Nanobody design against a Campylobacterales RelE/ParE family toxin

The starting design is a nanobody (VHH) that lies across a largely helical face of its target, a RelE/ParE family toxin from a type II toxin-antitoxin system of Campylobacterales.

Target sequence: MHKILYSNQAYTDLEEAISYISKESSRNAFEYLSRYENKIELLKLNPNMGNDCKNKNIKKSCKILVHESHIIVYKVIKSKKEIFIIRIFHASVNYKNKL

Starting design: EVQLVESGGRLVRTGGSLRLSCAASGDVDNIKQMGWFRQAPGKEREVVAEISAKFGPTWHADFVKGRFTISRDNAKNTVYLQMNSLKPEDTAVYYCAAILRENLSDEYDHWGQGTQVTVSS

Modelled complex:
Amino acid sequence: MHKILYSNQAYTDLEEAISYISKESSRNAFEYLSRYENKIELLKLNPNMGNDCKNKNIKKSCKILVHESHIIVYKVIKSKKEIFIIRIFHASVNYKNKL
Amino acid sequence: EVQLVESGGRLVRTGGSLRLSCAASGDVDNIKQMGWFRQAPGKEREVVAEISAKFGPTWHADFVKGRFTISRDNAKNTVYLQMNSLKPEDTAVYYCAAILRENLSDEYDHWGQGTQVTVSS
């Protein structure tokens, strides 16, 4: 089973998403986080479940996984059995310019 | 496997304060989320507060807001419930509970033995 690693920016991205939701509803923030962590557990079992970034005209070696209103950008490091979470963007963001 | 042990429950007077502790042991890195629940005699168990094991957010039920605060000390693998302005209706057995990362149902699947809190007039 693959190990999950976060970039510093991805960790901050997630905290900002949770904080934003929490301003509207702390219950919704907790439920969002719980579902996010379940999605990550599924990703550990199926590392390639995301869509290849090249299918979105992004030239970087990465994959994109949609989680509710957010987009998880990650890559699989097969030699180390690692999944590296690069960024987490809200779906309304033009994230291609930020990769 | 994870074990949860509550402590700190006792008899206190109305208006008093109390801090409950929940020590987690075993495979603690596998804990996704923890919470405090309570159950008064003849009533269903109800959630009091929840806290992420890894991230920042906490949540408190409306009936305790402003009075109770959940917090954690990751170095000690311990979650706390600070209970202020206690009322007789807070009398209950308080349970610590956890959700492990592999439990995709989002249901609390690990429970402590409970600690009795009694608030006298």

Residues are numbered sequentially along each chain, without an antibody numbering scheme. All structures and substitution effects come from computational assessment of the interface, and none from experiment.

In the binder's CDR1, K32 hydrogen-bonds to target S34 and N38, and Q33 rests against target F30. In and around CDR2, E50 forms a salt bridge with target R27, and K54 makes a backbone hydrogen bond with target Y11. Binder F55, P57 and W59 cover a mostly hydrophobic surface that includes target Y11, L14, I18, F30 and L33. From CDR3, R101, L104 and D106 engage the target helix between S34 and L42. Each design below makes one substitution in the incumbent, the best design up to that point.

1. L104P, in CDR3, is predicted to be severely damaging. The leucine lies against target N38, E41 and L42 and makes a backbone hydrogen bond with N38, whereas the proline variant cannot be placed reliably. Proline lacks an amide hydrogen and restricts the backbone, so it may disrupt both the bonding and the fit of this loop.

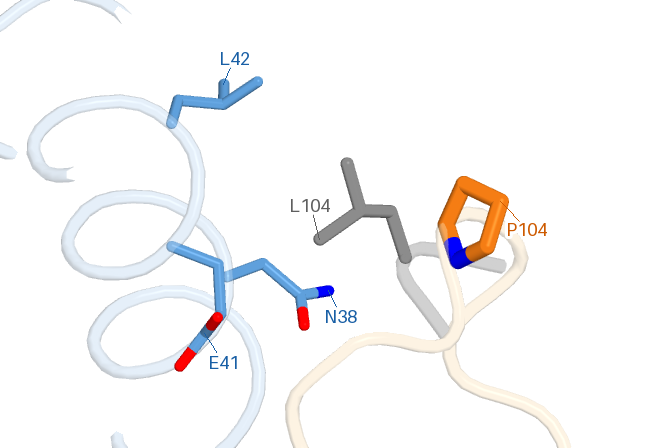
L104P laid onto the earlier design's pose, with the old side chain in gray, the new one in orange and target N38, E41 and L42 in blue. Each close-up shows one of several predicted models, with close polar atoms joined by dashes; the text counts only contacts that most of the models share.

2. With I51Y, in CDR2, the modelled interaction gets much weaker. The isoleucine only grazes target F30, yet tyrosine leaves the binding mode uncertain. So slight a contact does not explain the loss; the ring may disturb the nanobody's own packing.

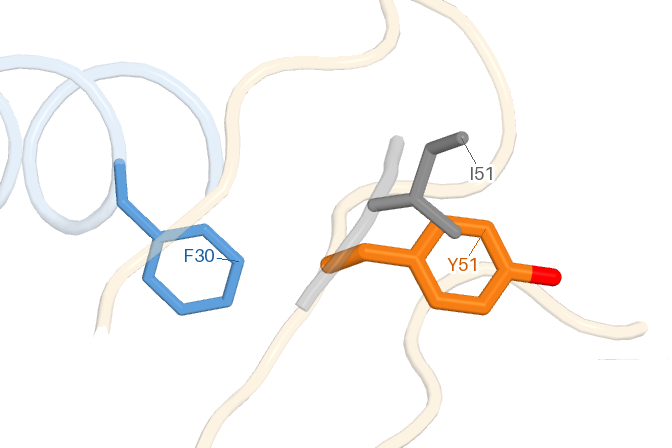
I51Y beside target F30.

3. F55W, also in CDR2, is predicted to stabilize the complex. Both rings touch target Y11, L14 and L33, but tryptophan gives up target E37 and reaches Y6 and E15. Wider coverage by the indole probably outweighs that loss and the lost contact between binder W59 and target F30. This design becomes the incumbent.

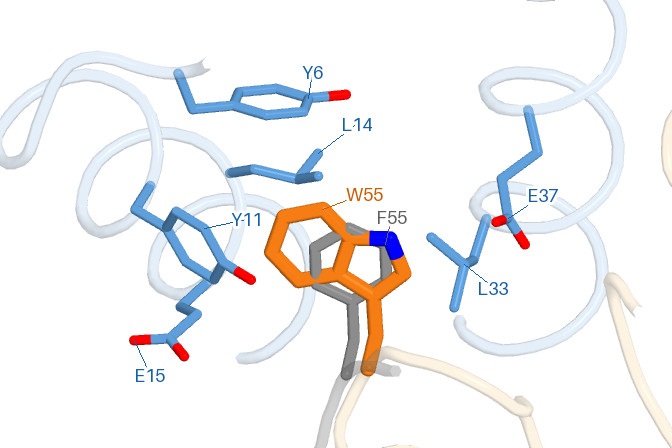
F55W among target Y6, Y11, L14, E15, L33 and E37.

4. The CDR1 substitution K32Q is predicted to destabilize the complex. Lysine hydrogen-bonds to target S34 and N38 while lying along E37; with glutamine, no dependable arrangement emerges. A shorter, neutral side chain may serve less well beside the target's glutamate.

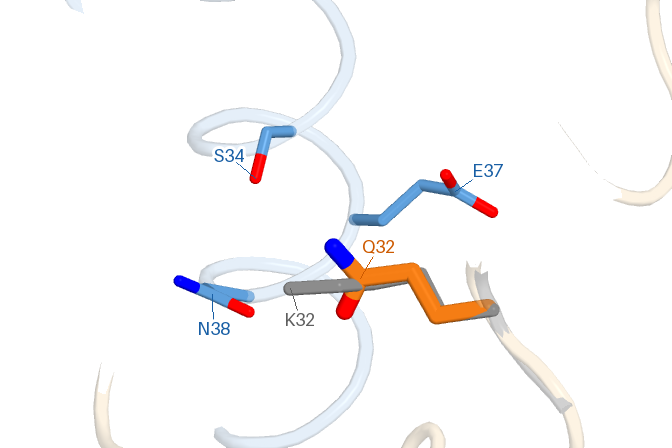
K32Q laid onto the earlier design's pose, with target S34, E37 and N38.

5. W55Y makes the modelled interaction far weaker. The tryptophan spans target Y6, Y11, L14, E15 and L33, while the tyrosine variant has no well-defined position. Since phenylalanine is accommodated in the starting design, smaller size alone is an unlikely cause, and the hydroxyl may be costly to bury.

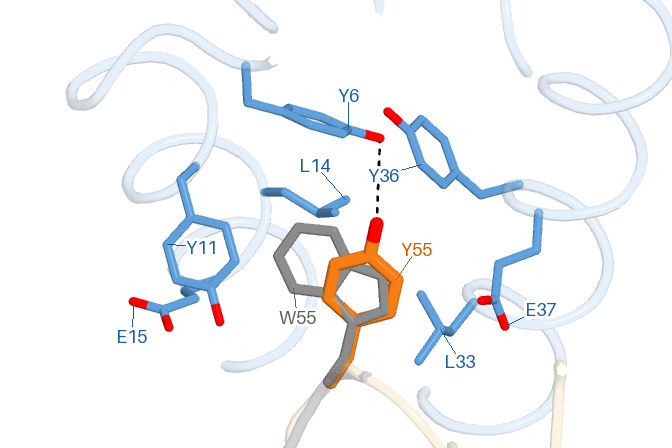
W55Y with target Y6, Y11, L14, E15, L33, Y36 and E37.

6. In CDR3, R101P is predicted to be damaging. Arginine forms a salt bridge with target E37 and leans on E41. The variant's placement is uncertain, but proline cannot supply that charge pairing and may also reshape the loop.

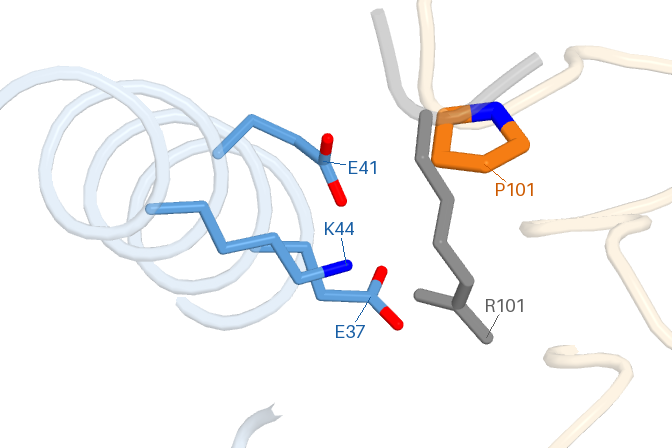
R101P near target E37, E41 and K44.

7. I51F is predicted to destabilize the complex greatly. The incumbent's light touch on target F30 gives way to an unreliable pose. Both aromatic replacements fare badly here, which suggests that ring bulk, with or without a hydroxyl, is the problem.

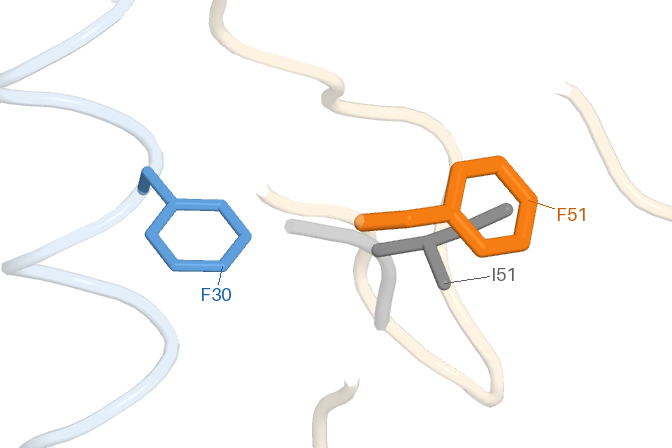
I51F beside target F30.

8. For W55L, the modelled interaction gets much weaker. The indole's broad contact around target Y11, L14 and L33 has no trustworthy counterpart in the variant. Hydrophobicity alone appears insufficient, as leucine lacks the flat face that phenylalanine and tryptophan share.

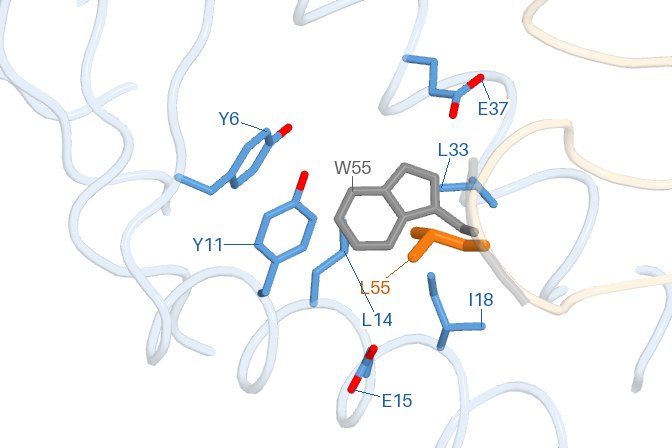
W55L with target Y6, Y11, L14, E15, I18, L33 and E37.

9. E102K, a charge reversal in CDR3, is predicted to be tolerated, with essentially no change. Glutamate brushes target E41, and lysine instead brushes target M1. Neither is closely engaged, which probably explains why the charge matters little. The incumbent keeps E102.

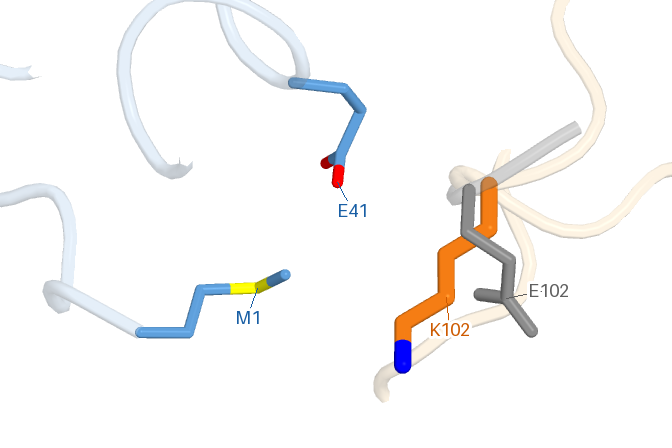
E102K with target M1 and E41.

10. K32R weakens the modelled interaction. Arginine preserves the hydrogen bonds to target S34 and N38 and the contact with E37, and binder W59 regains target F30. However, binder L104 loses target L42, and binder D106 loses its hydrogen bond to target N38. The larger guanidinium group may satisfy its own partners at the expense of CDR3.

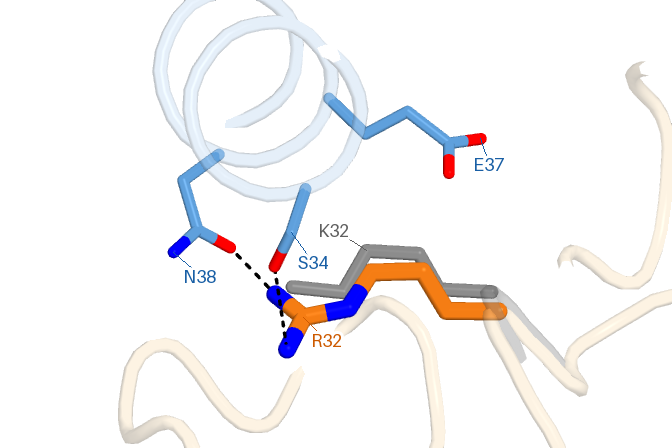
K32R against target S34, E37 and N38.

11. K54F, in CDR2, is predicted to be damaging. In the incumbent, the lysine only skims target Y6 and Y11. Phenylalanine skims Y11 alone, while binder W59 recovers target F30. These contacts do not account for the result, though a ring left largely exposed may be a poor exchange for a well-solvated charge.

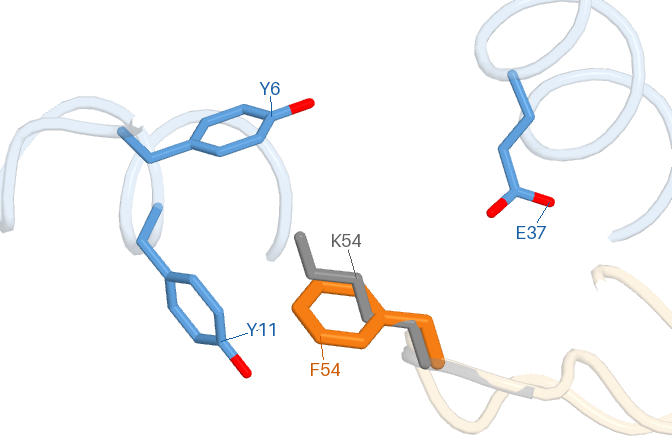
K54F near target Y6, Y11 and E37.

12. The CDR2 substitution S52N is predicted to be advantageous. Serine makes only marginal contact with target F30, L33 and E37, whereas asparagine settles against L33 and hydrogen-bonds to E37. The longer amide side chain seems to close a gap and bring a donor within reach of the carboxylate. N52 joins W55 in the incumbent.

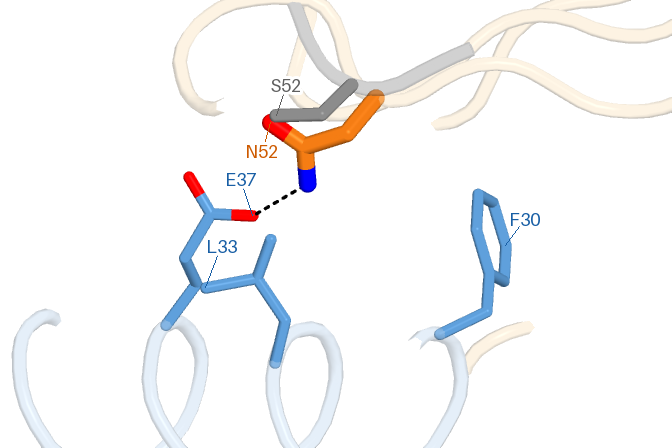
S52N with target F30, L33 and E37.

13. With R101K, the modelled interaction gets weaker. Lysine still lies against target E41, but the salt bridge to target E37 disappears. Because the charge is unchanged, arginine's reach and forked hydrogen-bonding geometry are probably what count.

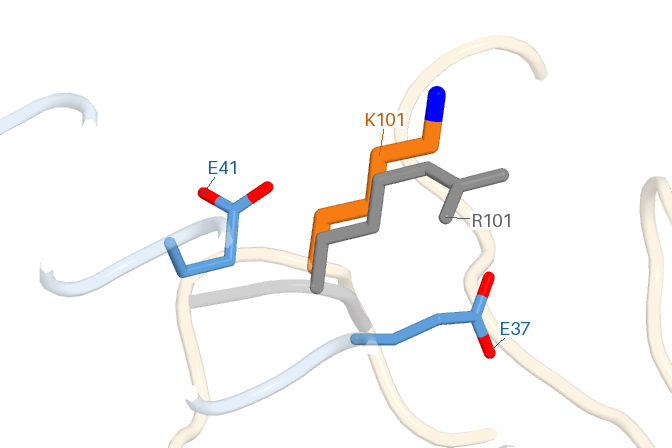
R101K beside target E37 and E41.

14. P57F, in CDR2, is predicted to stabilize the complex substantially. Proline contacts target I18, F30 and L33; phenylalanine keeps I18 and L33, and binder W59 picks up target S26. The change of partners alone hardly explains so large a gain. The ring may fill the hydrophobic space more completely, or removing proline may relax the backbone. F57 is carried forward.

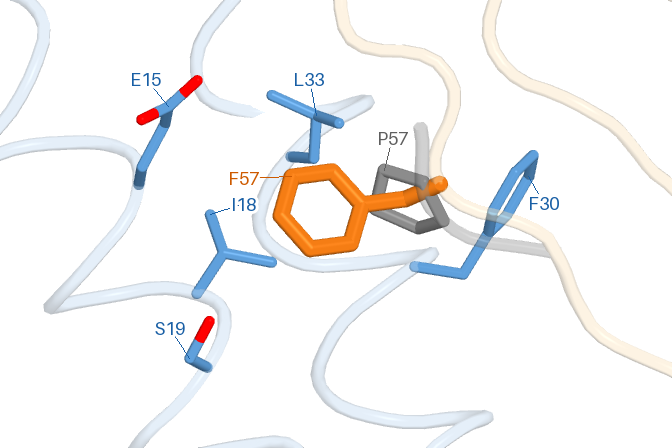
P57F among target E15, I18, S19, F30 and L33.

15. F57W leaves the modelled interaction about as strong as before. Tryptophan retains target I18 and L33 and extends to S19, but the salt bridge between binder E50 and target R27 is lost. Gain and loss plausibly cancel, and F57 stays.

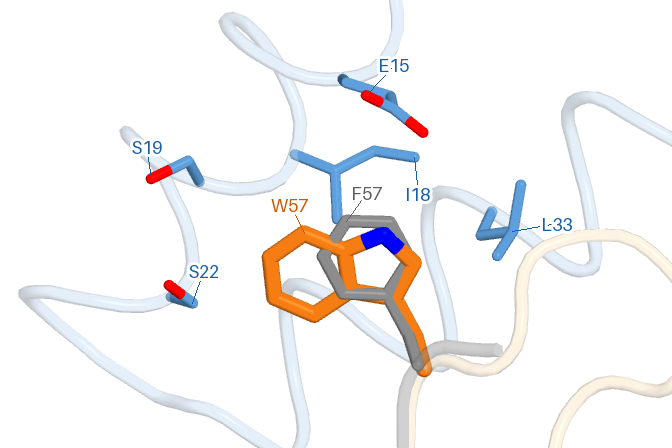
F57W with target E15, I18, S19, S22 and L33.

16. N103Q, in CDR3, is predicted to be neutral. Asparagine has a faint contact with target N38, and glutamine has no persistent target partner. Binder L104 also loses its backbone hydrogen bond with target N38, suggesting that this bond alone does not explain the damage from L104P. The incumbent is unchanged.

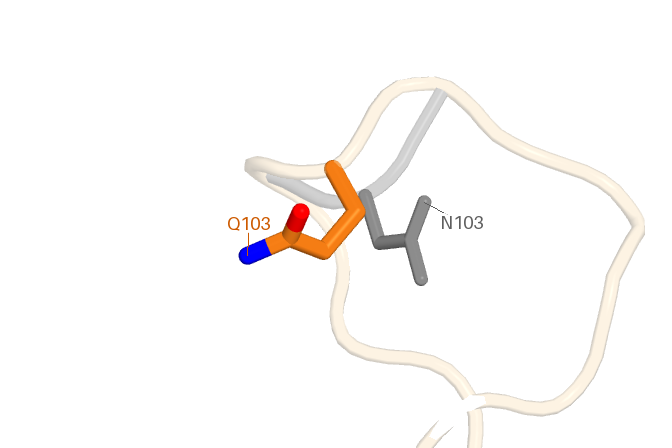
N103Q, with no target residue near enough to be drawn.

The best design overall carries S52N, F55W and P57F. Its interface is modelled with confidence, and its predicted interaction is much stronger than that of the starting design.

Final design: EVQLVESGGRLVRTGGSLRLSCAASGDVDNIKQMGWFRQAPGKEREVVAEINAKWGFTWHADFVKGRFTISRDNAKNTVYLQMNSLKPEDTAVYYCAAILRENLSDEYDHWGQGTQVTVSS

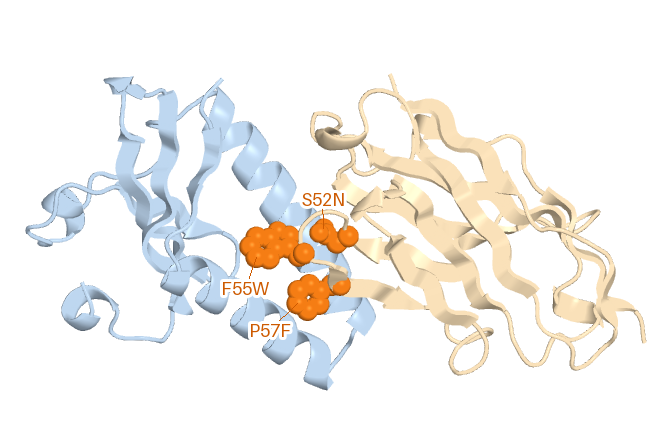
The whole final complex, with the target in pale blue, the binder in pale orange and the side chains from S52N, F55W and P57F as orange spheres.

The predictions favor a binder that covers the target's hydrophobic surface with aromatic rings from CDR2. Tryptophan is preferred at binder position 55, against target Y6, Y11, L14, E15 and L33. Phenylalanine suits position 57, against target I18 and L33, where tryptophan brings no further benefit. Binder Q33, E50 and W59 surround target F30 in the final model, and E50 pairs with target R27, although none of these three positions is tested by substitution.

Along the polar side of the target helix, the predictions favor hydrogen-bonding side chains of particular length and shape: asparagine at binder position 52 and arginine at 101 for target E37, and lysine at 32 for target S34 and N38. Binder L104 adds nonpolar contact with target E41 and L42, and the untested binder D106 also bonds to target S34 and N38. Binder positions 102 and 103 accept the substitutions tried without gain. The predictions disfavor proline at 101 or 104, phenylalanine or tyrosine at 51, phenylalanine at 54, tyrosine or leucine at 55, glutamine at 32, and even the charge-preserving exchanges of lysine and arginine at 32 and 101.